# Designing a minibinder against GreA

A phenylalanine marks this site on the clostridial transcription elongation factor GreA, and the starting design, a 73-residue helical minibinder, surrounds its ring with side chains from its first and second helices. All structures and binding effects here are computed, and none has been measured in a laboratory.

Target: MAKKAYELTYSGLNELHAELEERKTKIAAEIAERLKQAREFGDISENSEFEEATQAKVDNEIRIHEIETILKNATVIEEKRVSKTRVSLGGQVSLRDEETGEEETYLIVGIQEEDIFNGKLSNESPVGSTLIGKQKGQVVEVKTPSGMLKYKIMDISLPKGVHNNDN

Starting binder: SEELKEIMKQVKEIVKEAKKEPGEEEKAVREIIALLKEAMEKYEDKDLKLVIILKIIISELEELLEEIKKKNQ

Predicted structure:
């Protein structure tokens, strides 16, 4: 039979682990207390609270099993929220130097990952910070210690392995 | 389910008969546990949800039985 596969981000994985822990501890203890309080000889066949608590236990155990199955069959994936329409951290941007006509493509990264020689431009640099939030076709001017730089945004794309956030 | 309703009808009759005489609670709980275990075996490969429900009820009845035994000491 075909094995069902689940794909989870780290955030999704952590949420399921937290739910599983809560259901095995806090929720299970609350249900056990309800059963104990509703449990009397005369109540077994006619007690709506005993029936409700029993149903709650069934539902909780089914959900626990469901979560455990998901976790056993899960593949952890990275999902980054990167726009194709506006320059953002984690996205790629193609720039044309309006003075020289040369085009370069940069991945927008955090300051500690900046490596302009290898095409990684910080979102905190003078150029990078000016680009954030801009769209294809916009021209940006950046004042630097060495003079004025003028770039046109030629394309905005996703790096390999990054999911699209089309809003 | 219809099967659970029929089983619980039998449980209700055992409870009703035990209430007619003081001191019959322990015997009645043992009879109910036996009834539910027999039903659980009958439906083991036929209705998993029913079997789970019966296991839960049996577990609670076993706790009740221990409470009754403590009262009778």
């Amino acid at each position: 039979m075909a094995k069902k596969a689940y794909e989870l981000t780290y955030s999704g994985l952590n949420e399921l682990h937290a739910e599983l822990e809560e259901r095995k501890t806090k929720i299970a203890a609350e249900i056990a207390e309800r059963l104990k309080q509703a449990r009397e000889f005369g109540d077994i066949s006619e007690n709506s609270e005993f029936e409700e608590a029993t149903q709650a236990k069934v539902d909780n155990e089914i959900r626990i099993h469901e979560i455990e199955t998901i976790l056993k069959n899960a593949t952890v994936i990275e999902e980054k929220r990167v726009s194709k329409t506006r320059v953002s951290l984690g996205g790629q941007v193609s720039l044309r130097d309006e003075e020289t006509g040369e085009e370069e493509t940069y991945l927008i990264v955090g300051i500690q990952e900046e490596d302009i020689f290898n095409g990684k431009l910080s979102n905190e640099s003078p150029v990078g910070s000016t680009l954030i939030g801009k769209q294809k076709g916009q021209v940006v001017e950046v004042k630097t210690p060495s003079g004025m730089l003028k770039y046109k945004i030629m394309d905005i794309s996703l790096p390999k392995g990054v999911h699209n956030n089309d809003n | 389910s219809e099967e659970l309703k029929e089983i619980m009808k039998q449980v209700k009759e055992i409870v009703k008969e035990a209430k007619k005489e003081p001191g019959e609670e322990e015997k009645a709980v043992r009879e109910i546990i036996a009834l539910l275990k027999e039903a659980m075996e009958k439906y083991e490969d036929k209705d998993l949800k029913l079997v789970i429900i019966l296991k839960i009820i049996i577990s609670e009845l076993e706790e009740l039985l221990e409470e009754i035994k403590k009262k009778n000491q």

That ring is the target's Phe41. The binder's third helix runs past the target's Arg39 and along the helical stretch from Phe50 to Val58. Each trial changes binder residues in the running best, which at first is the starting design.

## Trial 1

What happens when Ala18 goes to Arg and Ile56 to Leu? Ala18, in the first helix, touches the target's Phe41; Ile56, in the third, meets its Thr54, Lys57 and Val58.

Result: The design ranks lower and is dropped, with no reliable placement on the target. Arginine may crowd the ring, or leucine's different branching may fit poorly.

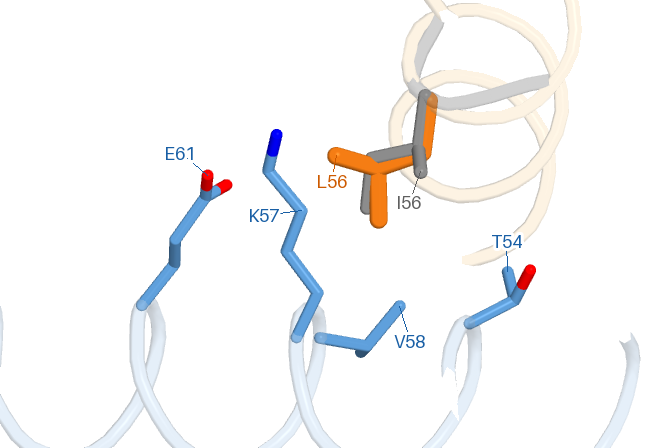
Ile56 to Leu, overlaid on the earlier pose near Thr54, Lys57 and Val58, with the old side chain gray, the new one orange and target residues blue. Throughout, dashed lines are the polar contacts of just the one model drawn; the description keeps to bonds found in a majority of the models.

## Trial 2

What does Ile53 to Tyr do? This third-helix isoleucine only grazes the target's Val58.

Result: Predicted binding is stronger, making this the running best. Tyr53 rests against the target's Thr54 and Val58, so its longer, flat side chain probably covers surface that isoleucine cannot reach.

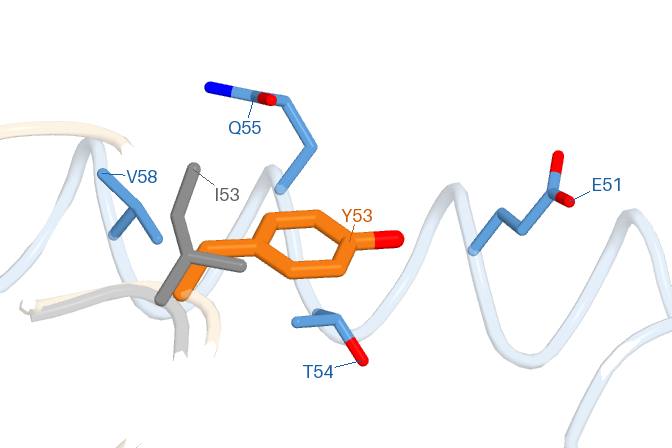
Ile53 to Tyr beside the target's Glu51, Thr54, Gln55 and Val58.

## Trial 3

How does Ile56 to Glu fare? The isoleucine lies against the target's Thr54, Lys57 and Val58.

Result: It ranks lower and is set aside. No dependable pose emerges. Although the target's Lys57 offers a positive charge, this patch seems to need nonpolar cover more than an acidic partner.

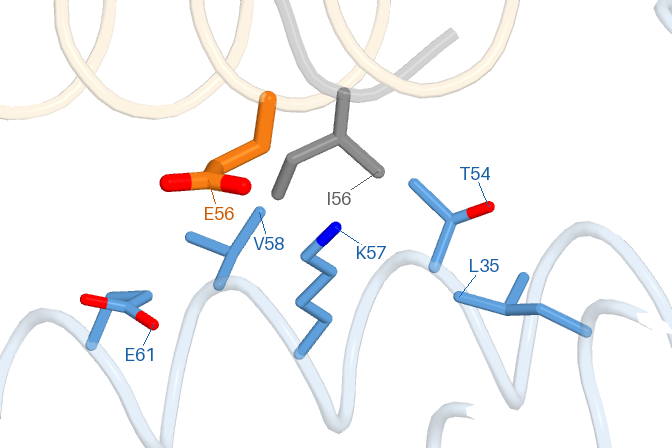
Ile56 to Glu near the target's Thr54, Lys57 and Val58.

## Trial 4

What comes of Glu24 to Gln and Lys71 to Arg? These residues, in the second and third helices, make no lasting contact with the target.

Result: The ranking is about the same, and neither change is kept. Both new side chains also stay off the interface, which likely explains this.

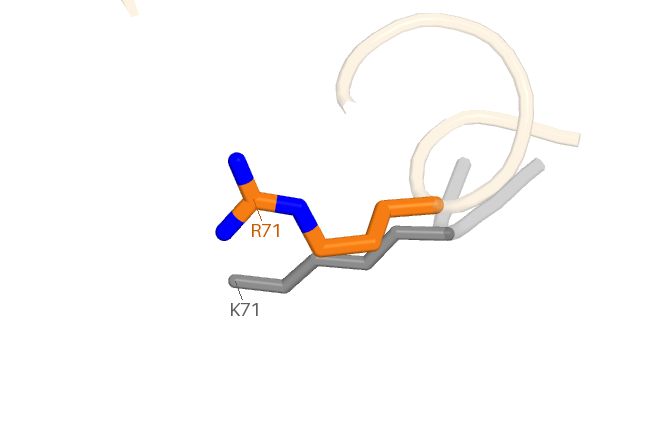
Lys71 to Arg, with no target residue close enough to draw.

## Trial 5

What follows from Lys12 to Pro, Lys49 to Leu, Ile56 to Phe and Glu60 to Ile? First-helix Lys12 touches the target's Ser45 and Glu46. In the third helix, Lys49 meets the target's Ile62, Ile56 covers its Val58 patch, and Glu60 touches its Leu35 and Phe50 while forming a salt bridge with Arg39.

Result: Predicted binding is far weaker, and the variant is discarded. The complex cannot be modelled with confidence. Proline may disrupt the helix and isoleucine cannot form a salt bridge, but no single cause is isolated.

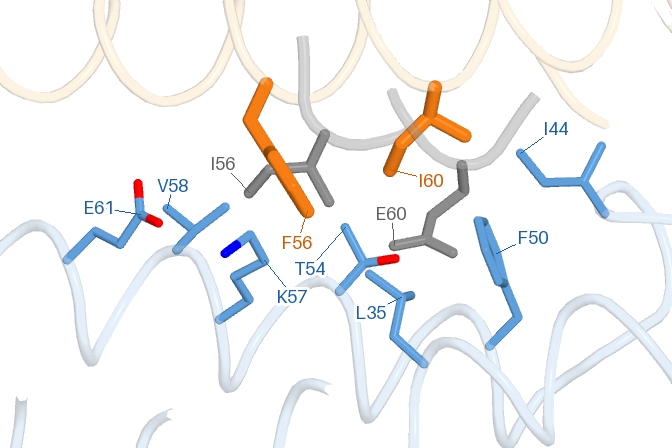
Ile56 to Phe and Glu60 to Ile near the target's Leu35, Phe50, Thr54 and Val58.

## Trial 6

How about Glu60 to Gln with Glu63 to Leu? From the third helix, Glu60 pairs with the target's Arg39 and touches its Leu35 and Phe50; Glu63 also leans on Arg39.

Result: The pair ranks higher and is carried forward. Gln60 keeps the nonpolar contacts and hydrogen-bonds to the target's Arg39, which Leu63 lies against. A neutral amide may suit these greasy surroundings, and leucine may suit arginine's carbon stem; either could be responsible.

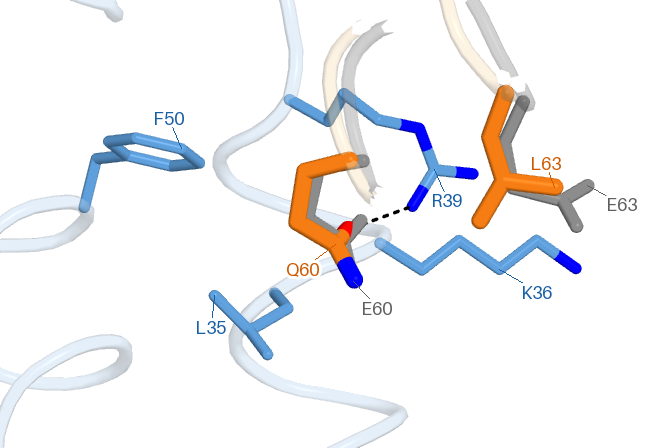
Glu60 to Gln and Glu63 to Leu by the target's Leu35, Arg39 and Phe50.

## Trial 7

What is the effect of Lys12 to Glu, Lys55 to Leu, Gln60 to Glu and Asn72 to Glu? Lys12 forms a salt bridge with the target's Glu46, and Gln60 hydrogen-bonds to its Arg39. Third-helix Lys55 and Asn72 have no steady partners there.

Result: Weaker predicted binding leaves the running best in place. Glu12 touches the target's Ser45 instead of Glu46, while Glu60 regains the Arg39 salt bridge. Elsewhere, binder Ile57 gains the target's Phe50 and Leu64 loses its Glu40. Charge repulsion at position 12 may contribute.

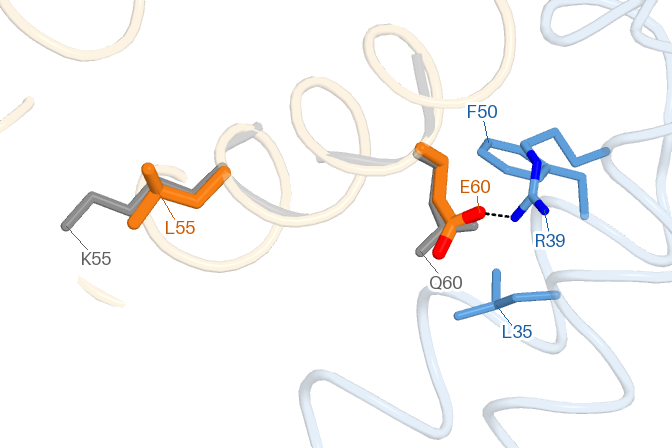
Gln60 to Glu and Lys55 to Leu, with the target's Leu35, Arg39 and Phe50.

## Trial 8

What if Gln60 goes to Glu and Leu61 to Thr? Gln60 contacts the target's Leu35, Arg39 and Phe50, and neighboring Leu61 touches its Ile44.

Result: This variant ranks lower and is not kept. Glu60 again forms the salt bridge, and Thr61 still reaches the target's Ile44. Burying a charge may cost more than the bridge returns, or the smaller, polar threonine may cover isoleucine less well.

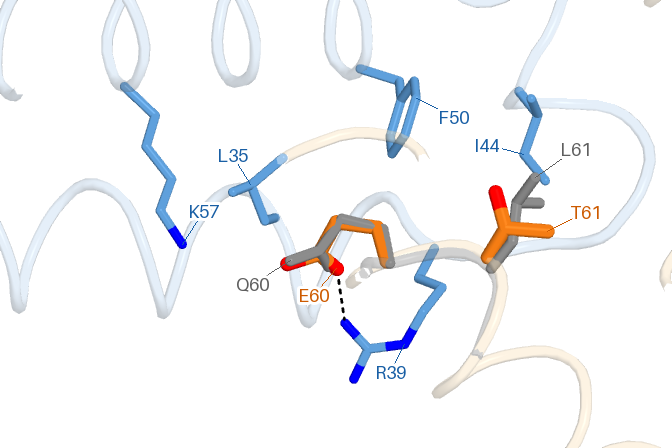
Gln60 to Glu and Leu61 to Thr near the target's Arg39, Ile44 and Phe50.

## Trial 9

How do Ile56 to Phe and Leu64 to Ala fare together? Ile56 sits on the target's Thr54, Lys57 and Val58; farther along the third helix, Leu64 nestles against its Arg39, Glu40 and Phe41.

Result: The design ranks far lower and is abandoned. Its position on the target is uncertain. Phenylalanine may be too bulky, alanine may leave a hollow, or both.

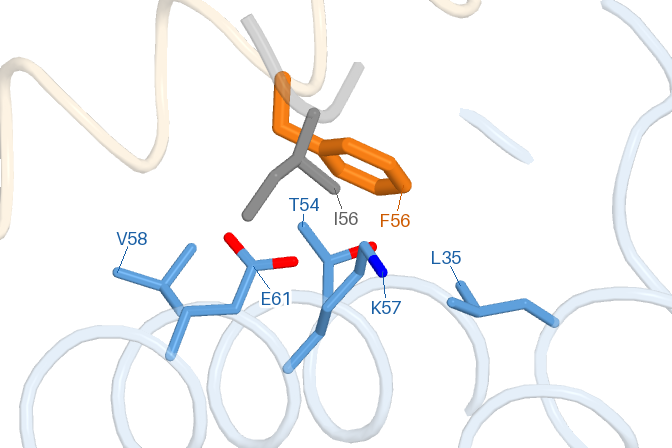
Ile56 to Phe beside the target's Thr54, Lys57 and Val58.

## Trial 10

What does Met40 to Val do? This second-helix methionine has no regular contact with the target.

Result: Predicted binding is essentially unchanged, and methionine stays. Valine is likewise off the interface, and the helix apparently tolerates it.

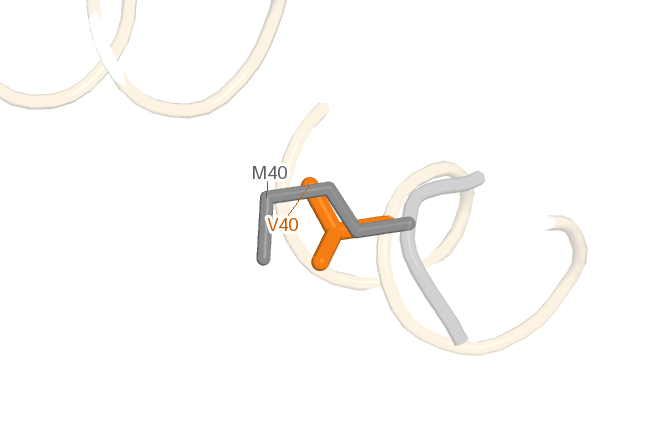
Met40 to Val, with no target residue near enough to show.

## Trial 11

What happens with Leu64 to Lys? The leucine touches the target's Arg39, Glu40 and Phe41.

Result: Far weaker binding is predicted, so leucine remains. Lys64 hydrogen-bonds to the backbone of the target's Arg39 and still touches Arg39 and Phe41, but loses Glu40. The new bond probably cannot repay replacing a snug nonpolar group with a charged one.

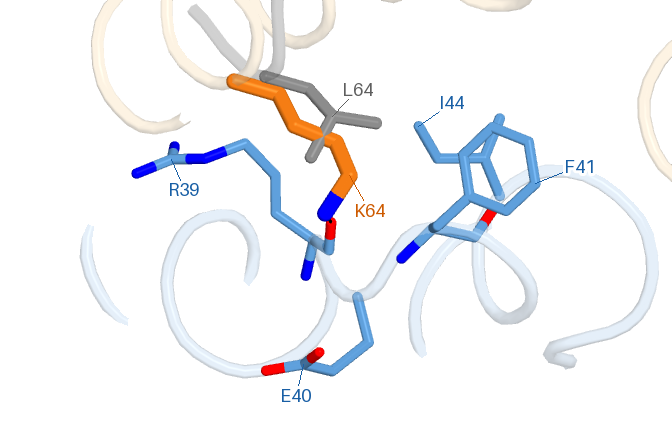
Leu64 to Lys among the target's Arg39, Glu40, Phe41 and Ile44.

## Trial 12

What comes of Val15 to Pro and Glu67 to Ile? First-helix Val15 touches the target's Phe41, and third-helix Glu67 forms a salt bridge with its Arg39.

Result: The pair ranks far lower and is dropped, giving no trustworthy pose. Proline lacks the backbone hydrogen that a helix uses and may distort the cradle around the ring; removing the salt bridge may also matter.

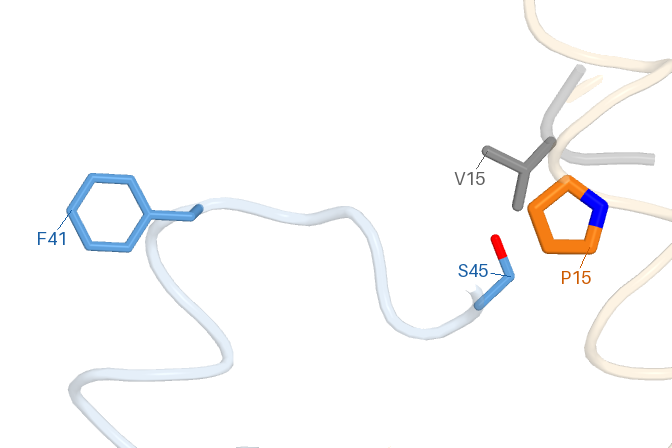
Val15 to Pro near the target's Phe41 and Ser45.

## Trial 13

How does Glu44 to Lys fare? The glutamate sits in a binder loop, without a steady target partner.

Result: The ranking holds about level, and the running best stands. Lysine finds no partner either, so the reversed charge presumably matters little.

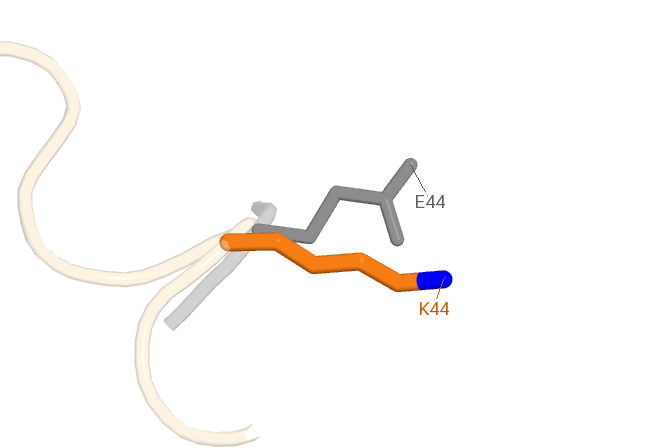
Glu44 to Lys, with no target residue within drawing range.

## Trial 14

What follows from Tyr53 to His, Ile56 to Ala, Gln60 to Thr and Leu61 to Met? Along the third helix, Tyr53 touches the target's Thr54, Gln55 and Val58; Ile56 its Thr54, Lys57 and Val58; Gln60 its Leu35, Arg39 and Phe50; and Leu61 its Ile44.

Result: Predicted binding is much weaker, and nothing is kept. His53 retains only the target's Val58, Ala56 loses Thr54, and Thr60 retains only Phe50. Met61 adds the target's Phe50 and Ile52 gains its Glu61, but Lys12 loses its salt bridge. Together, the smaller side chains likely leave the interface underfilled.

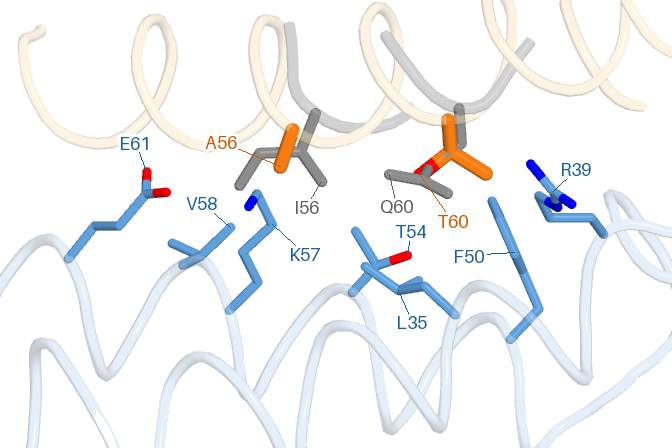
Ile56 to Ala and Gln60 to Thr near the target's Leu35, Phe50, Thr54 and Val58.

## Trial 15

What about Lys12 to Ser with Leu64 to Glu? Lys12 pairs with the target's Glu46, and Leu64 rests on its Arg39, Glu40 and Phe41.

Result: Ranking far lower, this variant is discarded. Ser12 merely brushes the target's Ser45 and Glu46, and Glu64 keeps only Phe41. The lost salt bridge may count, and the outcome agrees with trial 11 in suggesting that position 64 tolerates charge poorly.

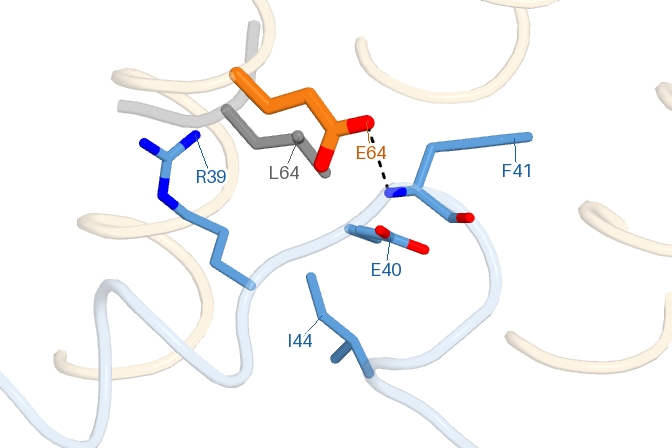
Leu64 to Glu beside the target's Arg39, Glu40 and Phe41.

## Trial 16

What is the effect of Ile52 to Leu? This third-helix isoleucine touches the target's Val58.

Result: Stronger predicted binding makes it the running best. Leu52 keeps the target's Val58 and also reaches Glu61. Branching farther from the backbone probably extends its cover, and leucine generally favors helices more.

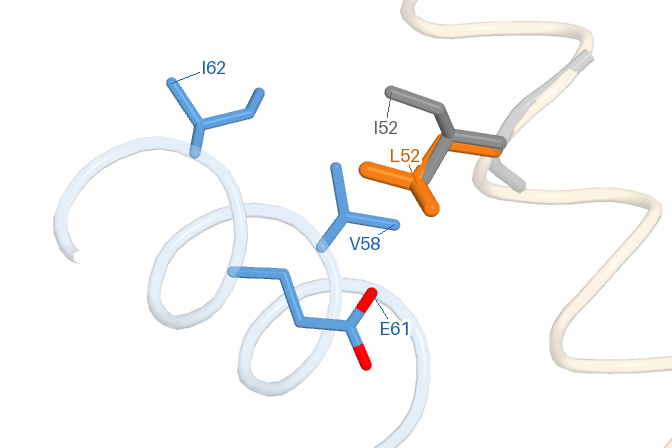
Ile52 to Leu near the target's Val58, Glu61 and Ile62.

## Trial 17

What happens with Lys42 to Glu, Glu44 to Lys, Ile57 to Val and Ser59 to Glu? Third-helix Ile57 skims the target's Ile44, Phe50 and Thr54. Second-helix Lys42, loop residue Glu44 and third-helix Ser59 make no lasting target contact.

Result: The design ranks higher, and all these changes are kept. Val57 settles against the target's Phe50 and Glu59 grazes its Lys57, while Glu42 and Lys44 stay clear. A closer fit or charge attraction may help. Lys44 alone made little difference in trial 13, and the others remain unseparated.

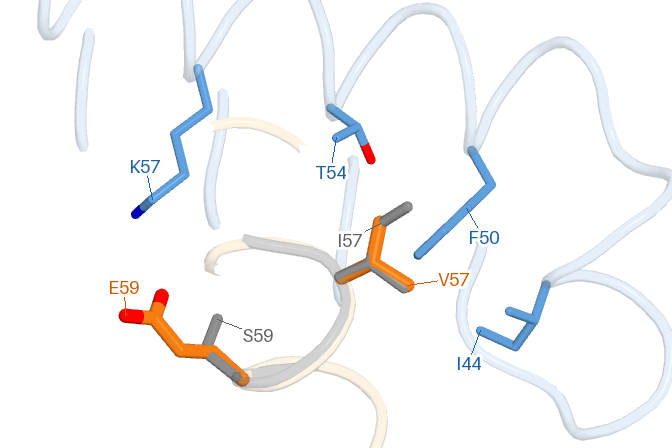
Ile57 to Val and Ser59 to Glu by the target's Ile44, Phe50, Thr54 and Lys57.

## The overall best

Combining the changes from trials 2, 6, 16 and 17, this design ranks far higher than the start and has a confidently predicted interface.

Final binder: SEELKEIMKQVKEIVKEAKKEPGEEEKAVREIIALLKEAMEEYKDKDLKLVLYLKIVIEQLELLLEEIKKKNQ

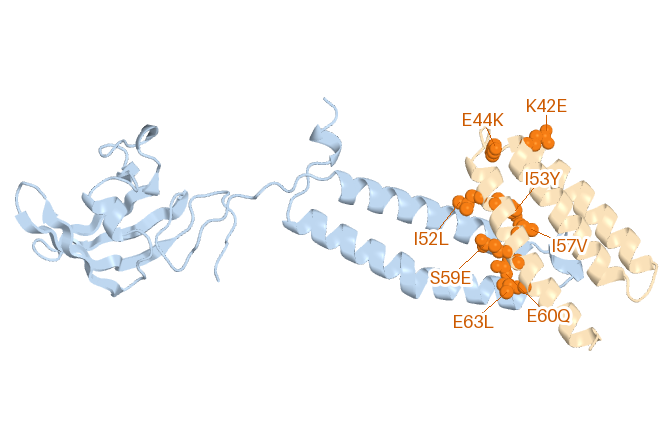
The final complex, with the target pale blue, the binder pale orange and side chains that differ from the start as orange spheres.

## What does this target want from a binder?

The predictions favor close nonpolar cover of the target's Phe41, supplied by binder Val15, Ala18, Ala28, Val29 and especially Leu64. Along the target's Thr54 to Glu61 stretch, they favor leucine at binder position 52, an aromatic tyrosine at 53 and isoleucine at 56. Binder Val57 and Leu61 cover the target's Phe50 and Ile44.

Around the target's Arg39, the favored combination is neutral Gln60, nonpolar Leu63 and acidic Glu67, while binder Lys12 complements the target's Glu46. These preferences rest on grouped changes and are less certain.

The predictions argue against charge at binder positions 56 and 64 and, more tentatively, against prolines in the first helix or shrinking several interface side chains together. An extra hydrogen bond or salt bridge is no assurance of stronger predicted binding, and changes confined to positions off the interface do little.